Minibinder variants against a fatty-acid-CoA ligase

The target was a fatty-acid-CoA ligase from Actinomycetes: MVDGSGMHRIVGRESVDLIKSGGYRVGAGEIETVLLGHPDVAEAAVVGVPDDDLGQRIVAYVVGSANVDADGLINFVAQQLSVHKRPREVRIVDALPRNALGKVLKKQLLSEG

The starting design was a 71-residue minibinder: SIVMDALYEILALNKKGDFDGARAVIDSLSKDQLRELIQAFSEYMENNEVSERSRRQIEVSQVLMRNIIEQ

Backbone model:
């Protein structure tokens, strides 16, 4: 039955890329979308890392050009979305771990700490 | 139309990297116009050959518009 409004789609939204940071529920996908729109960013994956103060802190892993600037990307997200949705850390990496279908293996990123 | 004029202006601004300019166009529109514009961009991408860079930039614009609508 739908719902209630039809919009309580429990289609797994809560278990996919949802980050609970500072009392906010933030979708990793919208941050990834914004980062991927930046000309210095080739690939992006956003995760919530356990944090004593925030519950989770937003961390972005980025593959980028030689000119990519981690602080610049943080400010870019803050300006385009909001301060609350900015990553607290951007890690520039050479590659993202992916499965054979091309999907980023976020559990592997999280095990790095 | 106002919505279609905004669509082409945002495309041009995104293409030259003027993201602040594109955001300003988005900020000038009402929530109803933004809802129409989100749909217009989706139809644009379905009906045209759009490069991966342009697709990424359109998707950012749609995210920004949704964020404003939800405020």
């Amino acid at each position: 039955m739908v719902d209630g409004s039809g919009m309580h789609r429990i289609v797994g939204r809560e278990s996919v890329d949802l980050i609970k940071s500072g009392g906010y529920r933030v979708g990793a996908g919208e941050i990834e979308t914004v980062l991927l729109g930046h000309p210095d960013v080739a690939e992006a994956a956003v995760v919530g890392v356990p944090d004593d103060d925030l519950g989770q802190r937003i961390v972005a892993y980025v593959v980028g050009s030689a000119n990519v600037d981690a602080d610049g990307l943080i400010n870019f997200v803050a300006q385009q979305l909001s301060v609350h949705k900015r990553p607290r850390e951007v890690r520039i990496v050479d590659a993202l771990p992916r499965n054979a279908l091309g999907k980023v293996l976020k559990k592997q990123l999280l095990s790095e700490g | 139309s106002i919505v279609m004029d905004a669509l082409y202006e945002i495309l041009a601004l995104n293409k030259k990297g003027d993201f602040d300019g594109a955001r300003a166009v988005i900020d000038s529109l009402s929530k109803d116009q933004l809802r129409e514009l989100i749909q217009a961009f989706s139809e644009y991408m379905e009906n045209n050959e759009v490069s991966e860079r342009s697709r990424r930039q359109i998707e950012v614009s749609q995210v920004l518009m949704r964020n404003i609508i939800e405020q």

Nothing here was measured experimentally; structures and binding effects alike were computational predictions.

The mutant F19Y/L64M changed binder Phe19 in helix 2 and Leu64 in helix 4. Neither had assignable contacts, because the starting design could not be placed reliably on the target. Under F19Y/L64M, predicted affinity held steady. The mutant's placement was also uncertain, and the start remained the working design, the best so far and the base for further mutations.

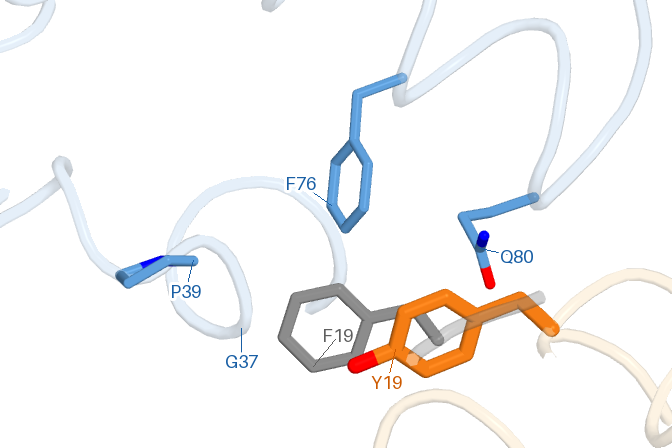
F19Y near target Gly37, Pro39, Phe76 and Gln80, with the old side chain gray, the new one orange and target residues blue. Each close-up shows one of several predicted models, with close polar atoms joined by dashes; the discussion ignores those that don't recur across predictions.

R23K/L64I changed binder Arg23 in helix 2 along with Leu64, both still without defined partners. The pair appeared to improve predicted binding greatly and gave the new working design. The binder now took a definite pose, with Lys23 and Ile64 both against Gln80 in a target helix. These side chains may have fitted around the glutamine better, though neither mutation could be credited alone.

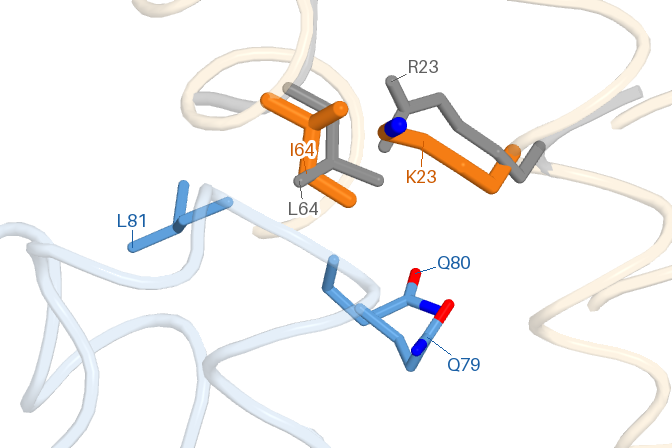
R23K and L64I with target Gln79, Gln80 and Leu81.

F19Y/N67I altered binder Phe19, which lay against target Pro39 and Phe76, and binder Asn67 in helix 4. The asparagine touched target Leu81 and Lys85, hydrogen-bonding to the Leu81 backbone and to Lys85. Here the mutations sharply lowered predicted binding. No dependable pose remained, plausibly because an isoleucine side chain cannot form hydrogen bonds, although the tyrosine may have contributed.

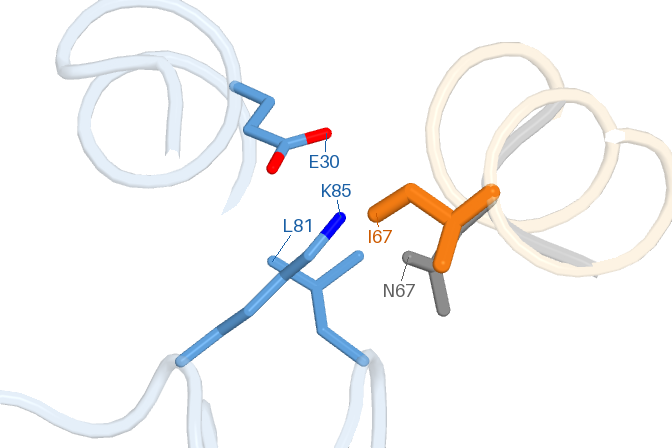
N67I laid onto the earlier design's pose, with target Glu30, Leu81 and Lys85.

D20L/R56V replaced binder Asp20 in helix 2, hydrogen-bonded to target Gln80, and binder Arg56 in helix 4, which grazed target Leu36. Versus the working design, this mutant was predicted to be much the weaker binder. Its position on the target became uncertain. Trading charged side chains for hydrophobic ones may have removed useful polar interactions at either site.

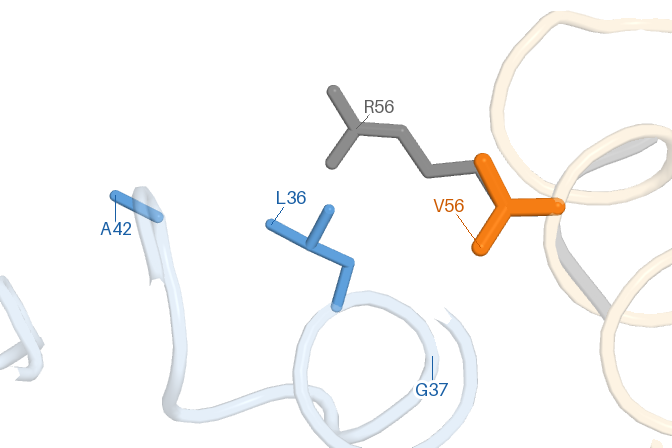
R56V superposed on the earlier pose, with target Leu36, Gly37 and Ala42.

G17N added a side chain at binder Gly17, a loop residue with no consistent target contact. The prediction classed it as affinity-enhancing, and it joined the working design. Asn17 brushed Pro39 in a target loop, while binder Asp20 lost its hydrogen bond to target Gln80. So light a new contact did not clearly explain the gain.

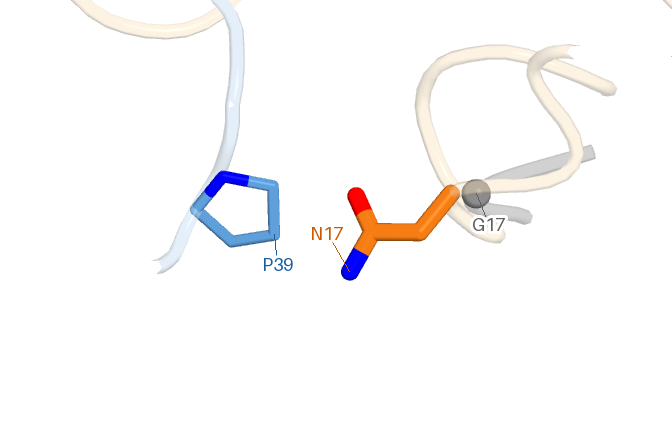
G17N beside target Pro39.

F19Y/N67S changed binder Phe19, resting on target Pro39 and Phe76, and binder Asn67, bonded to target Lys85 and the Leu81 backbone. Under these mutations, computed affinity went down. Tyr19 kept the ring's packing and added a hydrogen bond to the backbone of target Gly37, while Ser67 held target Lys85 but lost Leu81. Serine may have been too short to reach both, though its effect was not isolated.

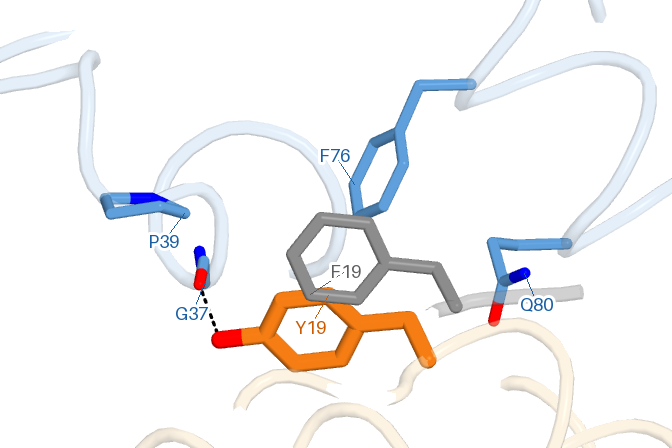
F19Y among target Gly37, Pro39, Phe76 and Gln80.

F19Y/I64M combined the same change at Phe19 with one at binder Ile64, which leaned on target Gln80. It appeared to impair modelled binding. Both new side chains kept their predecessors' partners. Binder Arg53 gained contact with target Pro39 and a hydrogen bond to the Gly37 backbone, but binder Lys23 came away from target Gln80, a loss that perhaps outweighed those additions.

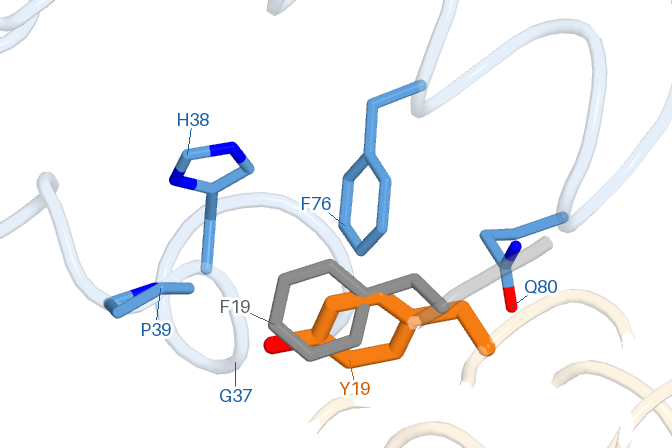
F19Y with target Gly37, His38, Pro39, Phe76 and Gln80.

F19L removed the binder's aromatic ring from its place against target Pro39 and Phe76. Here a single mutation lowered predicted binding by a large margin. Leu19 reached Phe76 but no longer Pro39. Hydrophobicity alone therefore seemed insufficient, and a broad, flat ring was probably needed to span both target residues.

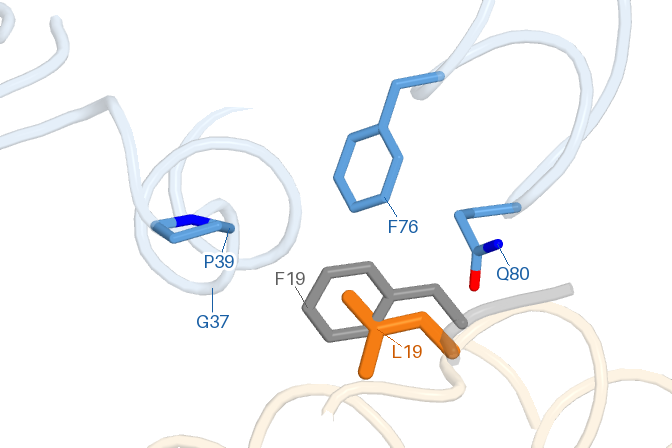
F19L with target Gly37, Pro39, Phe76 and Gln80.

E59M/N67D changed binder Glu59 in helix 4, in faint contact with target Thr33, and binder Asn67, the partner of target Leu81 and Lys85. The mutant was computed to be a stronger binder than the working design, and replaced it. Met59 still only skimmed Thr33. Asp67 packed against target Leu81 and Lys85, formed a salt bridge with Lys85, and hydrogen-bonded to the side chain and backbone of Ser82. Binder Glu70 also paired with target Lys85, and binder Gln71 bonded to target Ser82. This network likely explained the gain despite the nearby negative charge of target Glu30, but N67D was not tested alone.

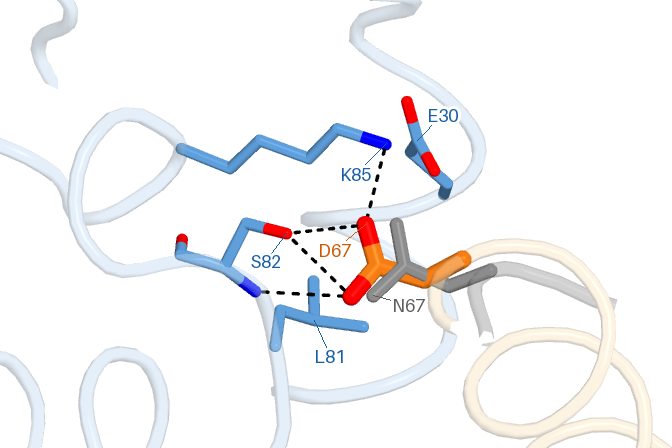
N67D with target Glu30, Leu81, Ser82 and Lys85.

K23Y/V63Q replaced binder Lys23, lying against target Gln80, and binder Val63 in helix 4, seated on Glu30 and Thr33 of a target helix. The pair was predicted to be strongly affinity-reducing. The binder could no longer be placed with confidence. A bulky ring at 23 or a longer, polar side chain at 63 could each have disturbed the fit.

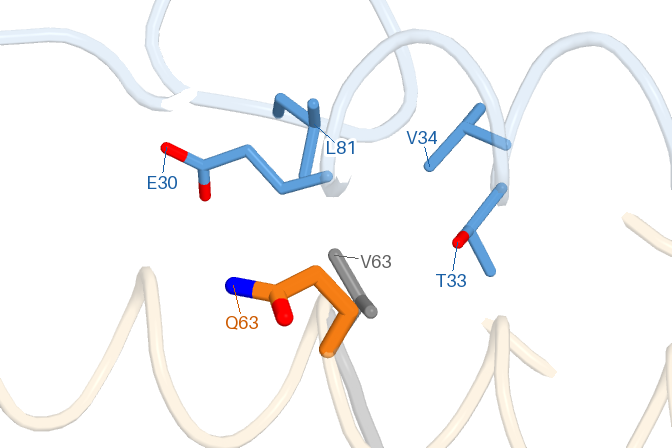
V63Q laid onto the earlier pose, with target Glu30, Thr33, Val34 and Leu81.

K23L changed only the binder lysine that rested on target Gln80. Under K23L, predicted affinity went down steeply. No reliable pose emerged, showing that position 23 was sensitive in its own right. Leucine, branched and uncharged, presumably could not reproduce the reach or the charged tip of lysine.

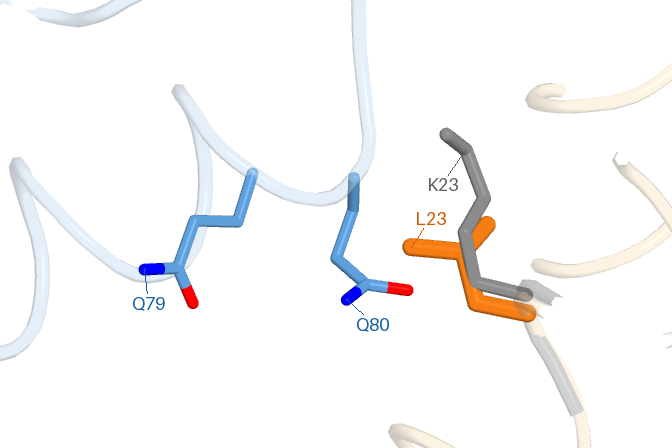
K23L superposed on the earlier pose, with target Gln79 and Gln80.

V60A/V63A shortened two valines in binder helix 4: Val60, against target Thr33 and Val34, and Val63, against target Glu30 and Thr33. The pair appeared to impair computed binding severely. The model gave no trustworthy arrangement of the complex. Trimming both side chains may have left too little nonpolar surface facing the target helix.

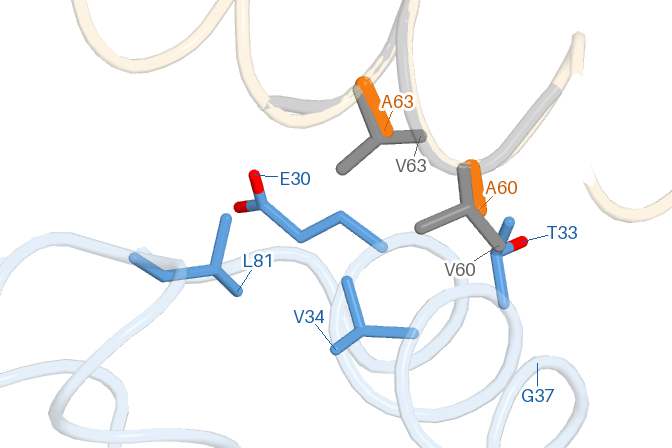
V60A and V63A laid onto the earlier pose, with target Glu30, Thr33, Val34, Gly37 and Leu81.

D20R/I64V altered binder Asp20, by now only grazing target Gln79 and Gln80, and binder Ile64, which sat against target Gln80. Here the mutations raised predicted binding, and both were carried forward. Arg20 lay against target Gln79, and Val64 kept the Gln80 contact. The backbone of binder Phe19 gained a hydrogen bond to target Gln80, while binder Gln57 lost one to the target Gly37 backbone. Arginine's reach or valine's smaller size may have let the binder settle more favorably.

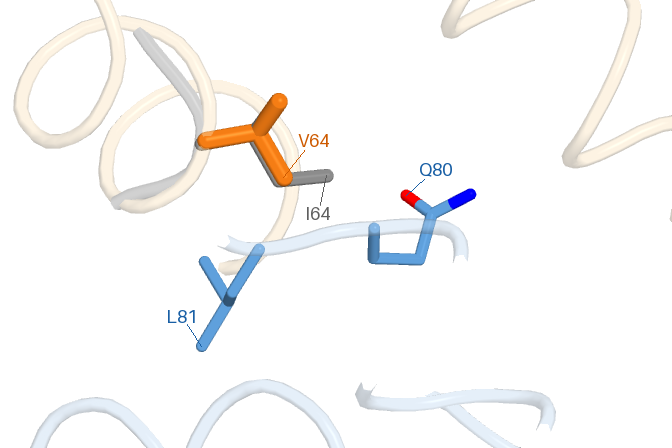
I64V beside target Gln80 and Leu81.

F19R put a charged side chain at binder Phe19, which covered target Pro39 and Phe76 and bonded to Gln80 through its backbone. Versus the working design, the mutant was expected to be the weaker binder. Arg19 touched Phe76 and hydrogen-bonded to Gln80 but gave up Pro39. As with leucine, the missing proline contact was a likely cause.

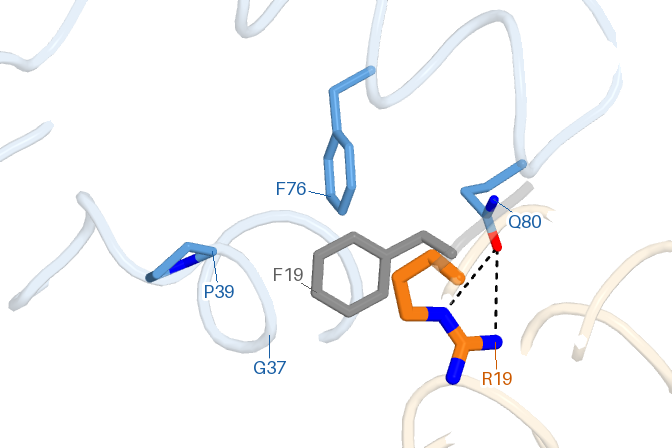
F19R with target Gly37, Pro39, Phe76 and Gln80.

V60A by itself trimmed the binder valine facing target Thr33 and Val34. It was modelled as affinity-enhancing and entered the working design. Ala60 made only glancing contact with target Thr33, Val34 and Gly37. However, binder Val63 now reached target Val34, and binder Arg56 hydrogen-bonded to the backbones of target Val41 and Ala42, although binder Glu70 lost its salt bridge to target Lys85. The smaller residue probably let the helices approach more closely. This also pointed to V63A as the trouble in V60A/V63A, with the caution that the background had since changed.

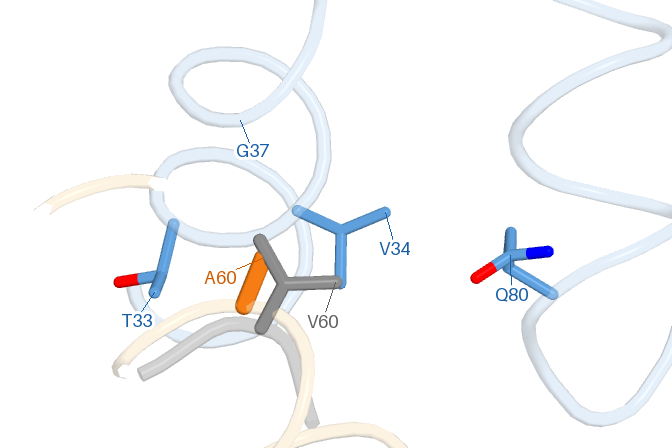
V60A with target Thr33, Val34, Gly37 and Gln80.

F19H placed a smaller, more polar ring at binder Phe19, still in contact with target Pro39, Phe76 and Gln80. Under F19H, computed affinity fell a long way. The pose shifted, His19 found no lasting partner, and binder Asp67 stopped packing against target Lys85. Histidine was probably too polar for the patch formed by the proline and phenylalanine.

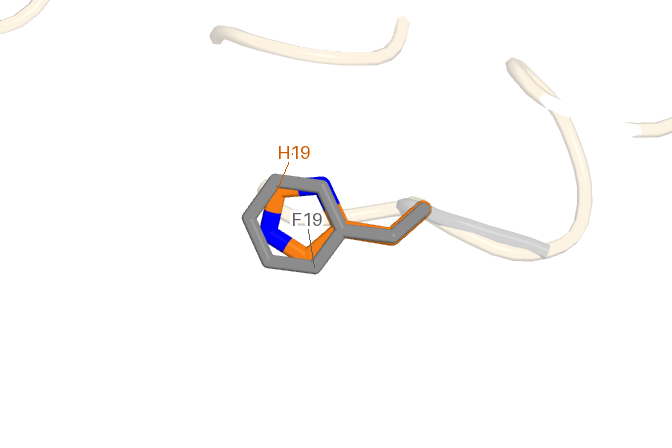
F19H with the old binder laid onto the new pose and no target residue near enough to draw.

D67Y replaced the binder aspartate that engaged target Leu81, Ser82 and Lys85 close to Glu30. It appeared to impair predicted binding greatly. The binder moved, bringing Tyr67 against target Phe76. Binder Phe19 lost its backbone bond to target Gln80, binder Lys23 left that same glutamine, and binder Gln71 lost its bond to target Ser82. A large neutral ring apparently could not stand in for a compact carboxylate.

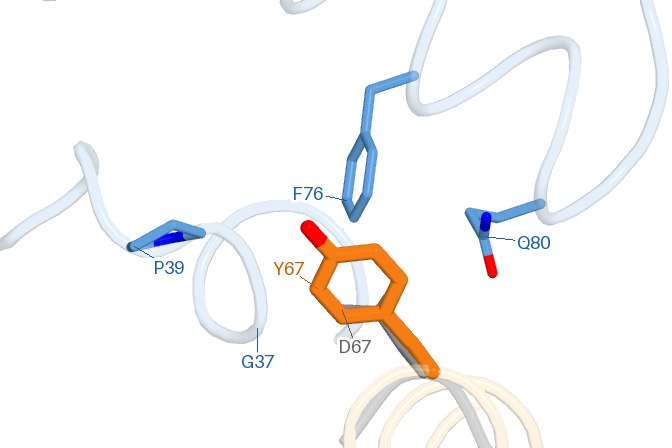
D67Y with the old binder laid onto the new pose, near target Gly37, Pro39, Phe76 and Gln80.

N17I/V63T changed binder Asn17, now packed against target Pro39, and binder Val63, which contacted target Glu30, Thr33 and Val34. Here the pair lowered modelled binding drastically, and the working design was retained. The mutant had no well-defined pose. Threonine resembles valine in shape, so burying its hydroxyl may have been costly, but the loop mutation could equally have been responsible.

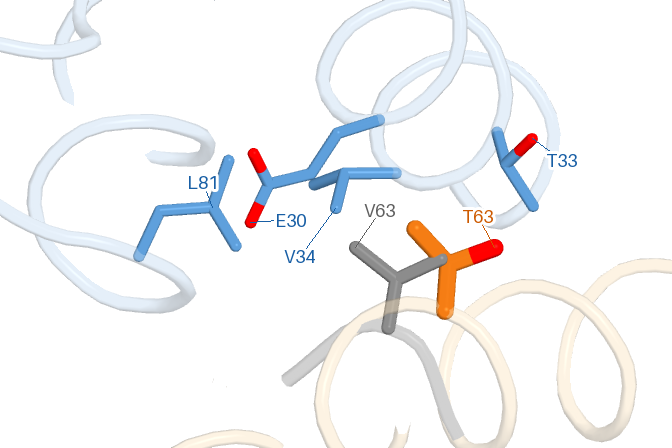
V63T with target Glu30, Thr33, Val34 and Leu81.

The best design overall differed from the start by G17N/D20R/R23K/E59M/V60A/L64V/N67D. It had a confidently modelled interface and was predicted to bind far better than the start.

Its sequence was: SIVMDALYEILALNKKNDFRGAKAVIDSLSKDQLRELIQAFSEYMENNEVSERSRRQIMASQVVMRDIIEQ

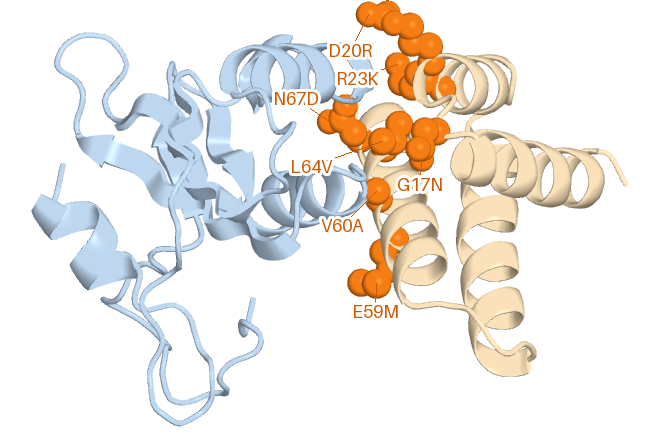
The final complex, with the target pale blue, the binder pale orange and side chains that differ from the start as orange spheres.

Taken together, the predictions favored an interface carried by binder helices 2 and 4. At binder position 19 they favored phenylalanine, spanning target Pro39 and Phe76. Leucine, arginine and histidine each fared worse, and tyrosine, tried only in pairs, never accompanied a gain. Around target Gln79 and Gln80, the preferred binder residues were Arg20, Lys23 and a beta-branched valine or isoleucine at 64, although each arrived with another mutation. Asparagine was preferred to glycine at binder loop position 17.

Facing target Glu30, Thr33 and Val34, the predictions favored a nonpolar valine at binder position 63 and a small alanine at 60, with binder Arg56 reaching the target backbone nearby. At binder position 67 they favored aspartate, short and acidic, engaging target Ser82 and Lys85 with support from binder Gln71. They argued against hydrophobic or aromatic replacements at binder positions 23 and 67 and, on the evidence of paired mutations only, against a smaller or more polar side chain at 63.